Designing a minibinder against a nuclear transport factor 2 family protein

How does a small helical protein grip a surface made largely of loops, where acidic side chains lie among nonpolar ones? Covering the nonpolar groups can help, but any charge stripped of water needs a new partner. That is the problem posed by our target, a nuclear transport factor 2 family protein from Micrococcales.

Here is the target: MRSTREVLESHLAHRKAGDLEADLAENYQDDVALVSWGEGTGRGKDEIRRRAEVLSSYLGEGAFAYEEVLVEGEVGMLRWTGRAPEVAVRDGVDSFVVRDGLIVAQTIYYSVQETGSGRHRG

And here is the starting binder, 79 residues long: SSYEARDEQAFRIPSISVRYIDRQARDRGLSPAERRKLRRRARALLRFLDAFPVSSSRFERRKASLMRRLQRALARLSQ

This is the structural model for those sequences.
């Protein structure tokens, strides 16, 4: 049985490699609970796919930096940032609950800030 | 209301990105790779906007307007 840290490190490795489907297959329970600021609540891997698409539409592929993973028992926290020409996420945070070697719940908070490149010059 | 506040917040970032993509779509100097990247972003934003439930006719009109701008930008990027 994988530890919480092993699951979350696998999750990060797959996301850094751009392989969402491998991450979902290996690391997530089918009925995972999702709670995010702005997007609300949901369940399941299809919700993860949709939310990843939304975030990618804001920031583009390969725009994320994953900074720190903290783990205590079943609980993990991941800090991240993201950057696109017109917007940035300076303080993204995910939290996770891991049981039986799978992510069973994930919370997501981030705020998006407009950069100079995104502002209308007219 | 809290529904209006939610919708206002949810449309803020898409609005910024739509403006940016629209501006970039008019840049005749974009490389093929840059154009492909912008098309992917525009399609993803269209899917997001199309699926987002809105709380009022005002936000329905804002959603439709943003989608039309993206559709026009996507057409330019696909030339």
């Amino acid at each position: 049985m994988r530890s919480t840290r092993e699951v979350l490190e696998s999750h990060l490795a797959h996301r850094k490699a751009g392989d969402l489907e491998a991450d979902l297959a290996e690391n997530y329970q089918d009925d995972v609970a999702l709670v995010s600021w702005g997007e609300g609540t949901g369940r399941g891997k299809d919700e993860i796919r949709r939310r990843a698409e939304v975030l990618s539409s804001y920031l583009g592929e390969g725009a994320f930096a994953y900074e720190e993973v903290l783990v205590e028992g079943e609980v993990g926290m991941l800090r991240w940032t993201g950057r696109a020409p017109e917007v940035a996420v300076r303080d993204g945070v995910d939290s996770f609950v891991v049981r039986d070697g799978l992510i069973v719940a994930q919370t997501i908070y981030y705020s998006v800030q407009e950069t100079g490149s995104g502002r209308h010059r007219g | 209301s809290s529904y209006e506040a939610r919708d206002e917040q949810a449309f803020r970032i898409p609005s910024i990105s739509v403006r940016y993509i629209d501006r970039q779509a008019r840049d005749r100097g974009l490389s093929p790779a840059e154009r492909r990247k912008l098309r992917r972003r525009a399609r993803a934003l269209l899917r997001f906007l199309d699926a987002f439930p809105v709380s009022s006719s005002r936000f329905e009109r804002r959603k439709a307007s943003l989608m039309r701008r993206l559709q026009r930008a996507l057409a330019r990027l696909s030339q």

Every structure and change in binding here is a computational prediction, not an observation. Each mutant is compared with the parent sequence, meaning the best design so far. I label the target's residues as such; all others belong to the binder, which meets the target with two helices.

We begin with tryptophan in place of Arg19, lysine in place of Arg23, glutamine in place of Arg41 and leucine in place of Ala44. Arg19 pairs with target Glu114, and Arg23 hydrogen-bonds to the backbone of target Ser117. Arg41 reaches target Glu86 and the backbone of target Ser57 and Tyr58, while Ala44 only grazes the surface. The combination is computed to be unfavorable. No reliable bound structure emerges, so lost arginine contacts are only a possible cause.

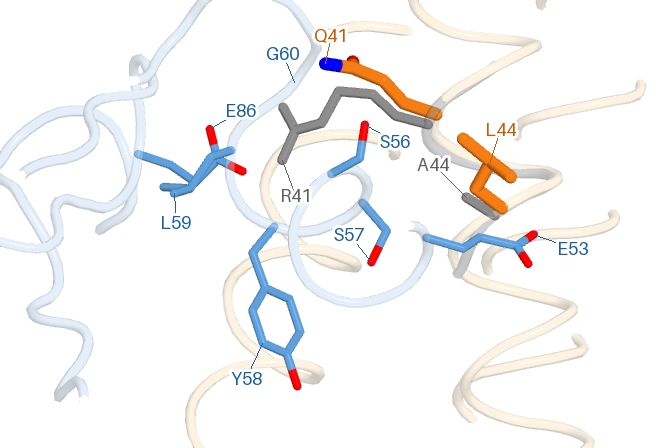
Glutamine in place of Arg41 and leucine in place of Ala44 are overlaid near target Ser57, Tyr58 and Glu86, with old side chains gray, new ones orange and target residues blue. Dashes in these pictures mark polar contacts in a single prediction; the discussion ignores those that don't recur across predictions.

Next comes glutamate in place of Arg40, which forms a salt bridge from the second helix to target Glu61. The mutant is level by the score, and we leave it behind. The bridge disappears while Leu45 meets target Tyr58, suggesting that this charge pair is dispensable or its loss compensated.

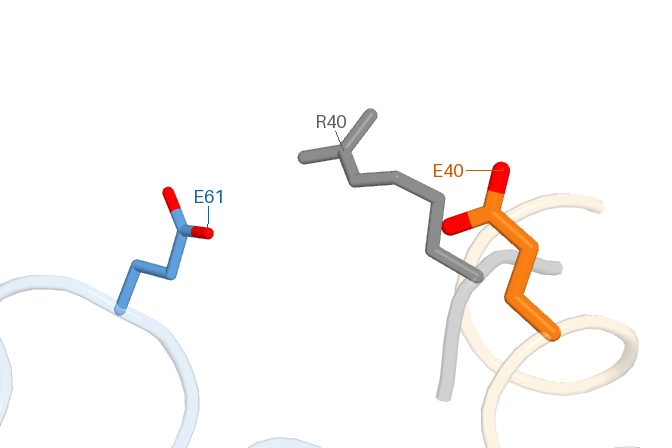
Glutamate in place of Arg40 is shown with target Glu61.

What about asparagine in place of Arg47, the partner of target Glu53? This is computed to be neutral, so arginine stays. Asparagine finds no lasting contact, and perhaps the original bridge gains little over contact with water.

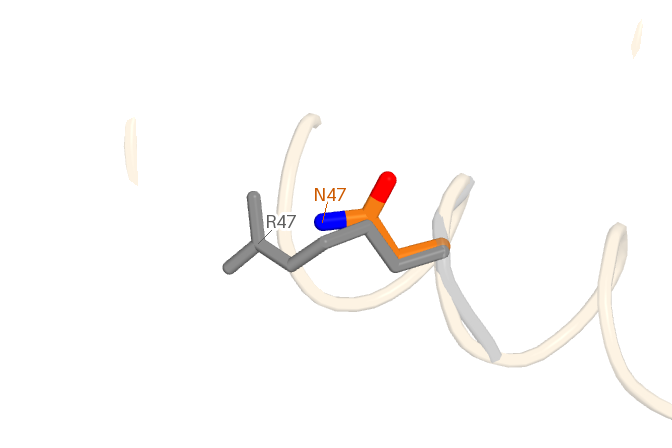
Asparagine in place of Arg47 is shown in an overlay, with no target residue close enough to draw.

Now take asparagine in place of Ile13, isoleucine in place of Ser17, glutamate in place of Ala33 and tyrosine in place of Lys37. Ile13 rests against target Tyr58 and Val112, Ser17 hydrogen-bonds to target Glu86, and the others have no regular partners. This mutant is superior by the score and becomes the parent sequence.

The binder shifts. Asn13 hydrogen-bonds to the backbone of target Val112, Ile17 covers target Tyr58 and Val87, and Tyr37 lies along target Gly60 and Glu61. Glu33 stays free, and Arg41 loses its salt bridge. Added nonpolar burial and backbone bonding plausibly explain the gain, though no single replacement can claim it.

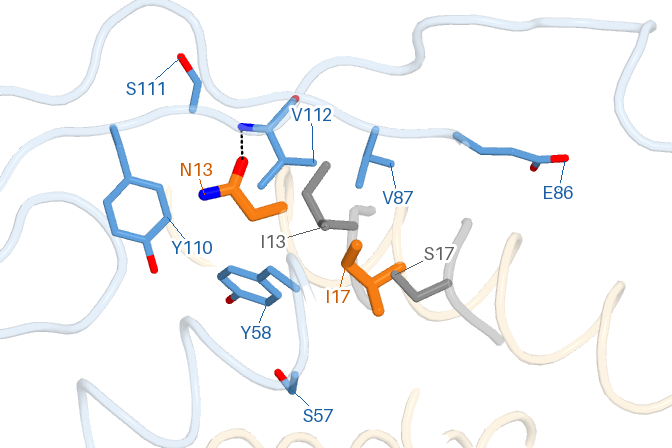
Asparagine in place of Ile13 and isoleucine in place of Ser17 appear with target Tyr58, Glu86, Val87 and Val112.

Aspartate in place of Glu34 shortens a side chain with no stable target partner. It is computed to make no real difference and is set aside. The charge is unchanged, and Asp34 merely brushes target Arg121.

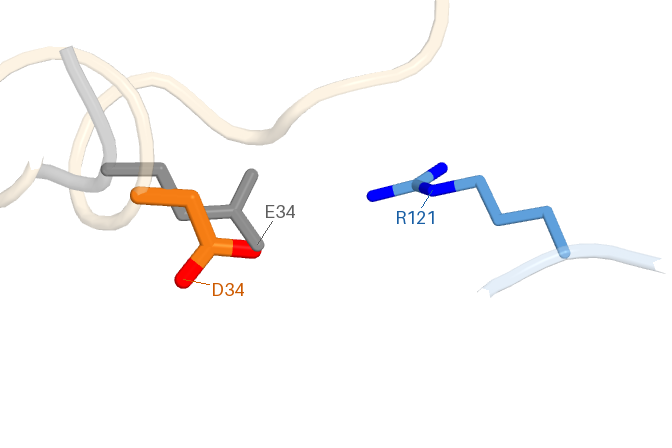
Aspartate in place of Glu34 is drawn with target Arg121.

Consider glutamine in place of Ser2, isoleucine in place of Ala10, lysine in place of Ile16 and, again, aspartate in place of Glu34. Ala10 touches target Gly38, Ile16 lies against target Val112 and Glu114, and the other two are unengaged. The set is computed to be strongly favorable, and all four are carried forward.

The binder moves again, giving up the backbone bonds made by Asn13 and Tyr37. Ile10 now meets target Glu39 and Val54, while Lys16 bonds to the backbone of target Val112 and lies beside target Glu114. A larger nonpolar contact and a positive charge near an acid could both help. Asp34, neutral alone, is a less likely cause.

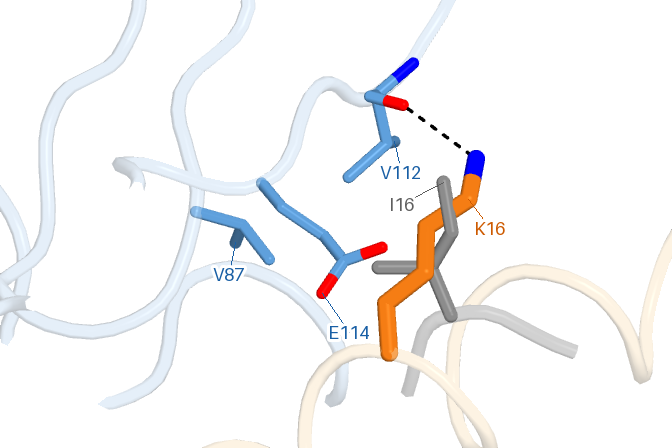
Lysine in place of Ile16 appears with target Val87, Val112 and Glu114.

The next mutant has phenylalanine in place of both Pro14 and Tyr20, alanine in place of Tyr37 and tyrosine in place of Arg40. Pro14 touches target Tyr58, both original tyrosines cover target Pro85 and Glu86, and Arg40 pairs with target Glu61. The mutant is far inferior by the score and cannot be docked with confidence. Removing the ring at 37 may loosen the hold on that loop, but the causes cannot be separated.

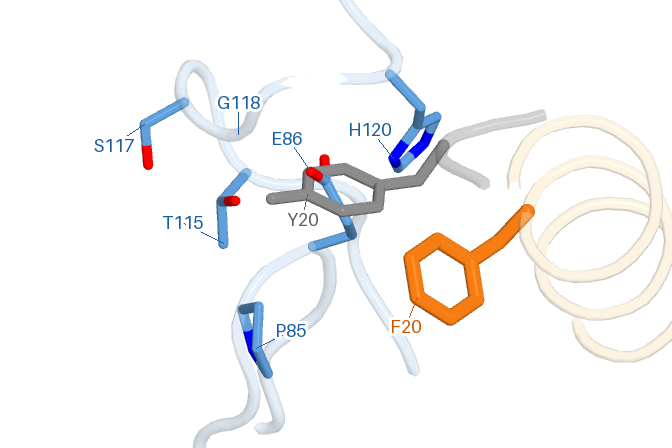
Phenylalanine in place of Tyr20 is shown near target Pro85 and Glu86.

We turn to leucine in place of Gln9, alanine in place of Asp27, and phenylalanine in place of both Arg19 and Tyr37. Gln9 touches target Gly38, Asp27 grazes target Arg119, Arg19 pairs with target Glu114, and Tyr37 hydrogen-bonds to target Glu86. This is computed to be strongly unfavorable. The bound arrangement is uncertain, though depriving two target acids of polar partners could be costly.

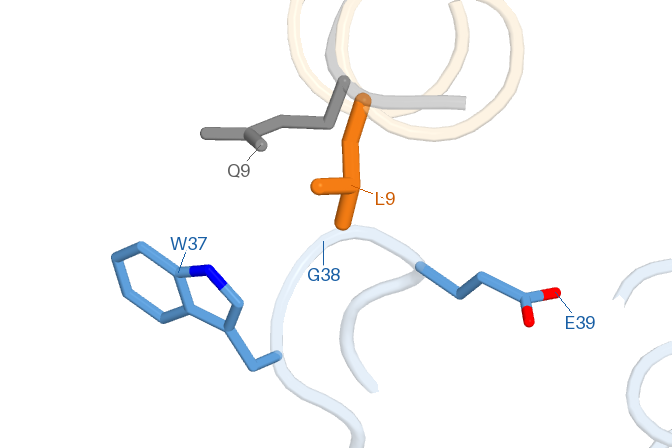
Leucine in place of Gln9 is overlaid beside target Trp37, Gly38 and Glu39.

Suppose we put glutamate in place of Ile10, tyrosine in place of both Lys16 and Gly29, and asparagine in place of Arg40. Ile10 contacts target Glu39 and Val54, Lys16 target Val112 and Glu114, and Arg40 target Glu61; Gly29 sits unengaged in a loop. The result is far inferior by the score, with no trustworthy structure. One possible reason is that the binder becomes more negative opposite an acidic surface.

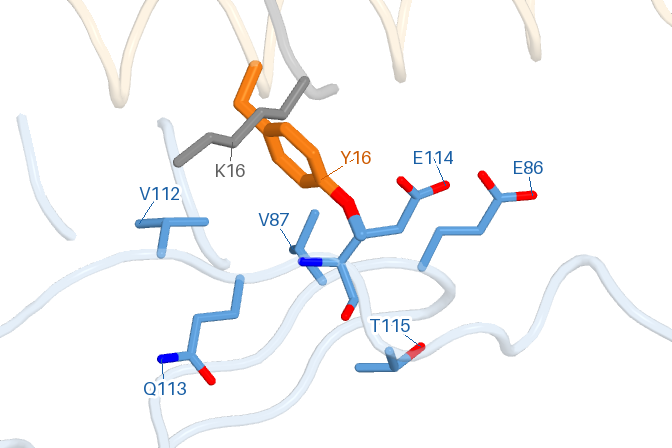
Tyrosine in place of Lys16 appears with target Val87, Val112 and Glu114.

Another mutant carries isoleucine in place of Lys16, alanine in place of Tyr20, and tyrosine in place of both Arg23 and Phe48. Lys16 bonds to target Val112, Tyr20 covers target Pro85 and Glu86, Arg23 skims target Gly116 and Ser117, and Phe48 rests on the target helix around Val54. The set is computed to be highly unfavorable.

The binder shifts, Ile16 lacks lysine's hydrogen bond, and Ala20 scarcely reaches the target. Tyr23 meets target Glu86 and Tyr48 bonds to the backbone of target Gly38, but the new contacts apparently cannot repay the losses.

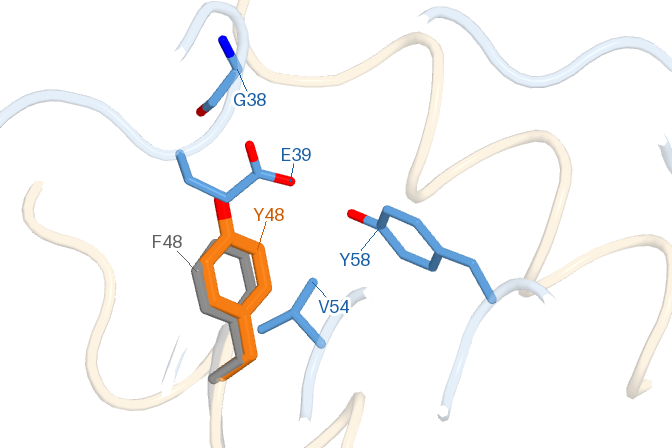
Tyrosine in place of Phe48 is shown in an overlay with target Gly38, Glu39, Val54 and Tyr58.

Tyrosine in place of Phe52 alters a loop residue that grazes target Arg50 and Val54. It is equivalent by the score and is not kept. Tyr52 holds no persistent contact, consistent with a peripheral position.

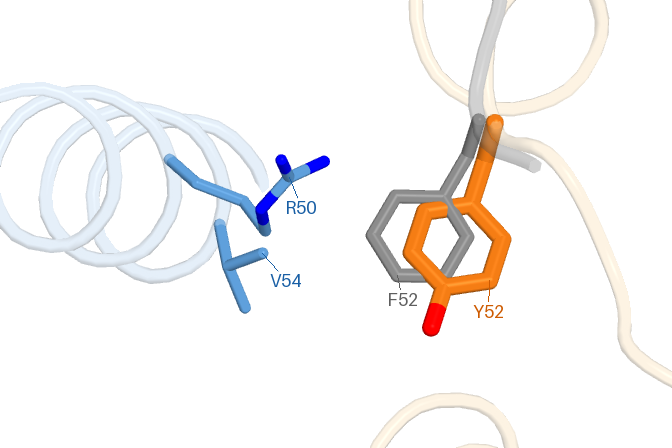
Tyrosine in place of Phe52 is drawn with target Arg50 and Val54.

Now we put leucine in place of Pro14, which touches target Tyr58 from the first helix. This is computed to be favorable and gives a new parent sequence. Leu14 keeps that contact, Asn13 gains a hydrogen bond to the same tyrosine, and Leu45 meets target Ser57. Leucine may fit the ring better, and it restores a backbone hydrogen-bond donor to the helix. Phenylalanine offers that donor too, so its bulk or its companion replacements may explain the earlier loss.

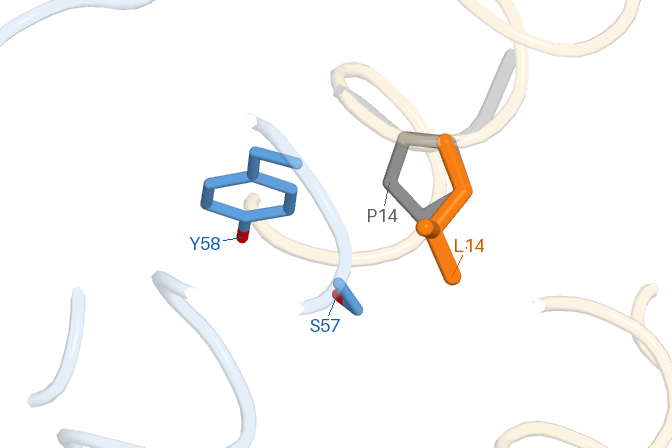
Leucine in place of Pro14 appears with target Ser57 and Tyr58.

Next is leucine in place of Gln2, which hydrogen-bonds to target Thr41. The replacement is computed to be neutral, and glutamine remains. Leu2 only brushes the threonine, so these bonds at the helix tip probably add little.

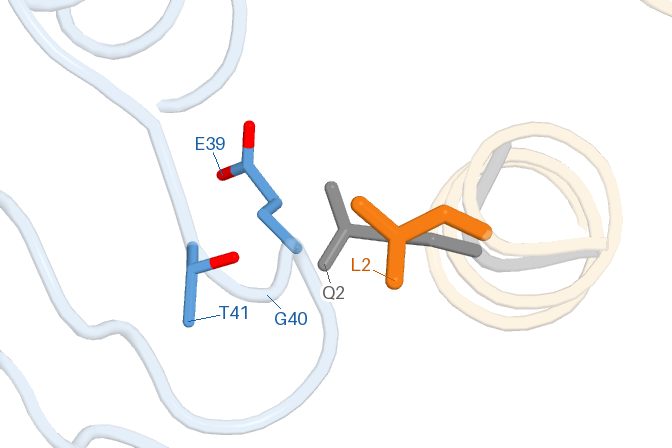
Leucine in place of Gln2 is shown with target Glu39, Gly40 and Thr41.

What of leucine in place of Ile17, nestled against target Tyr58, Glu86 and Val87? The two are comparable by the score, and isoleucine stays. Leucine still covers target Tyr58 and Val87, suggesting that either branching pattern serves.

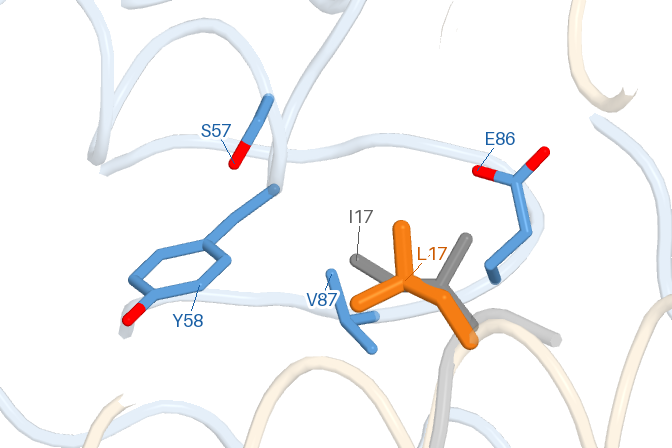
Leucine in place of Ile17 appears with target Tyr58, Glu86 and Val87.

We then combine arginine in place of Gln9, threonine in place of Ile10, isoleucine in place of Tyr37 and leucine in place of Arg40. The original residues touch, respectively, the target's Gly38, Val54, Pro85 with Glu86, and Glu61. This mutant is far inferior by the score. No dependable complex is available to explain it, although positions 10 and 37 both figure in earlier unfavorable sets.

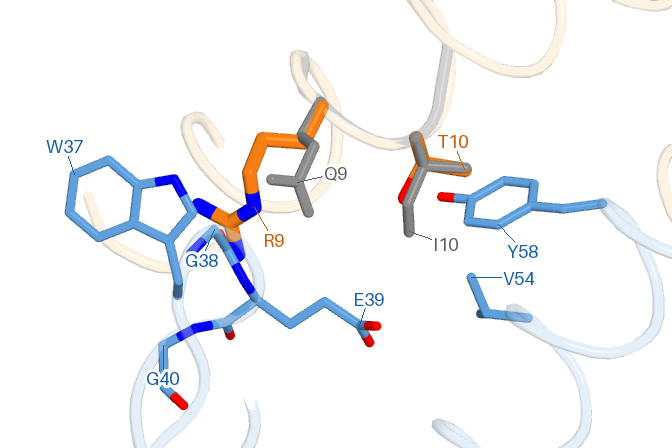
Arginine in place of Gln9 and threonine in place of Ile10 are overlaid near target Gly38, Glu39 and Val54.

Take alanine in place of Arg41, which bonds to the backbone of target Ser57 and Tyr58 and by now pairs with target Glu86 again. This is computed to be strongly unfavorable, leaving no convincing bound arrangement. Arginine probably anchors the complex by linking the end of a target helix to an acidic loop, which a methyl group cannot do. That also fits the unfavorable mutant containing Gln41.

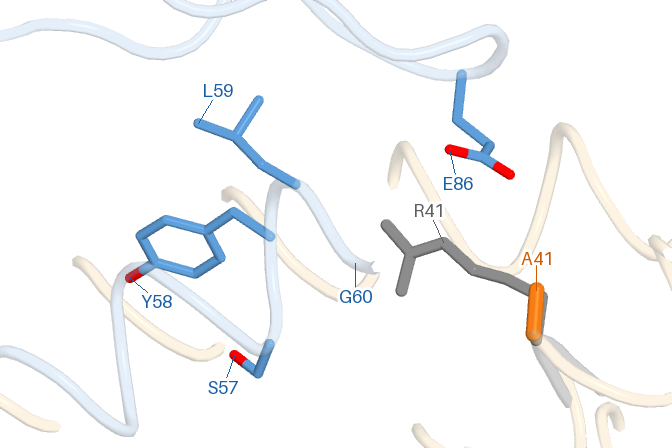
Alanine in place of Arg41 is overlaid beside target Ser57, Tyr58 and Glu86.

One turn along, we try threonine in place of Leu45, which leans on target Ser57. The mutant is even by the score and is not adopted. The contact vanishes, so it seems to contribute little.

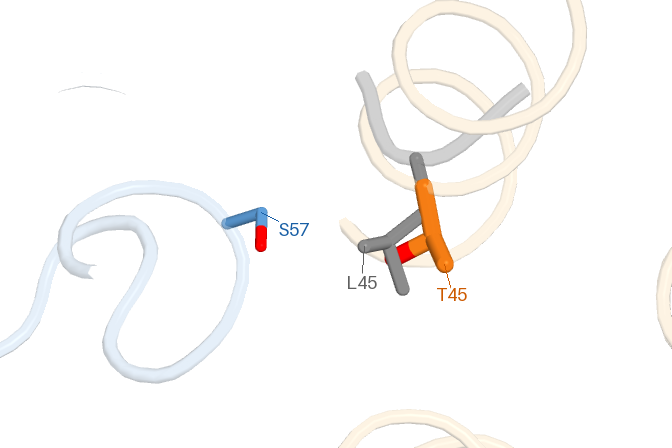
Threonine in place of Leu45 is drawn with target Ser57.

Now comes arginine in place of Gln9 alone, at the contact with target Gly38. It is computed to be neutral, and the parent sequence stands. Arg9 gains a salt bridge to target Glu39, a bond to the backbone of target Tyr110 and contact with target Trp37, which leaves the lack of improvement unexplained. By itself, then, it does not account for the loss in the combination that included it.

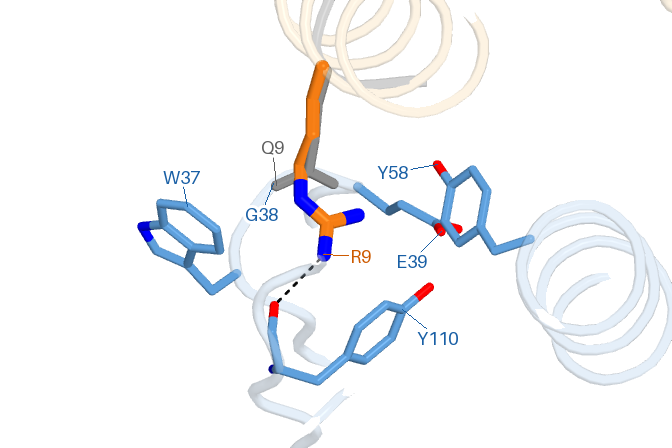
Arginine in place of Gln9 appears with target Trp37, Gly38, Glu39 and Tyr110.

The best design overall is far superior to the start by the score, with a confidently predicted interface. It carries Gln2, Ile10, Asn13, Leu14, Lys16, Ile17, Glu33, Asp34 and Tyr37.

Its sequence is: SQYEARDEQIFRNLSKIVRYIDRQARDRGLSPEDRRYLRRRARALLRFLDAFPVSSSRFERRKASLMRRLQRALARLSQ

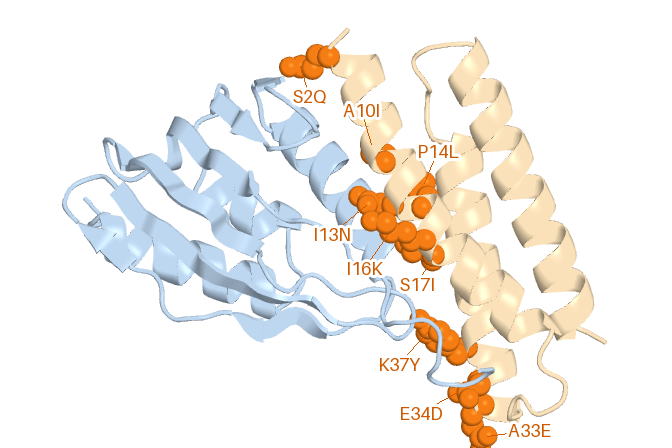
The final complex shows the target in pale blue and the binder in pale orange, with side chains that differ from the start as orange spheres.

So what does this target want? The predictions most clearly favor arginine at 41, reaching the target's backbone and Glu86, and leucine over proline at 14, against target Tyr58. On evidence mostly from combined replacements, they also favor aliphatic side chains at 10 and 17 for target Val54, Tyr58 and Val87, hydrogen-bonding asparagine at 13 and lysine at 16, and tyrosines at 20 and 37 over target Pro85 and Glu86.

They are indifferent to the single replacements tried at 2, 9, 34, 40, 45, 47 and 52, even where salt bridges come or go. They argue against trimming Arg41 and, more tentatively, against removing those tyrosines or putting a polar residue at 10.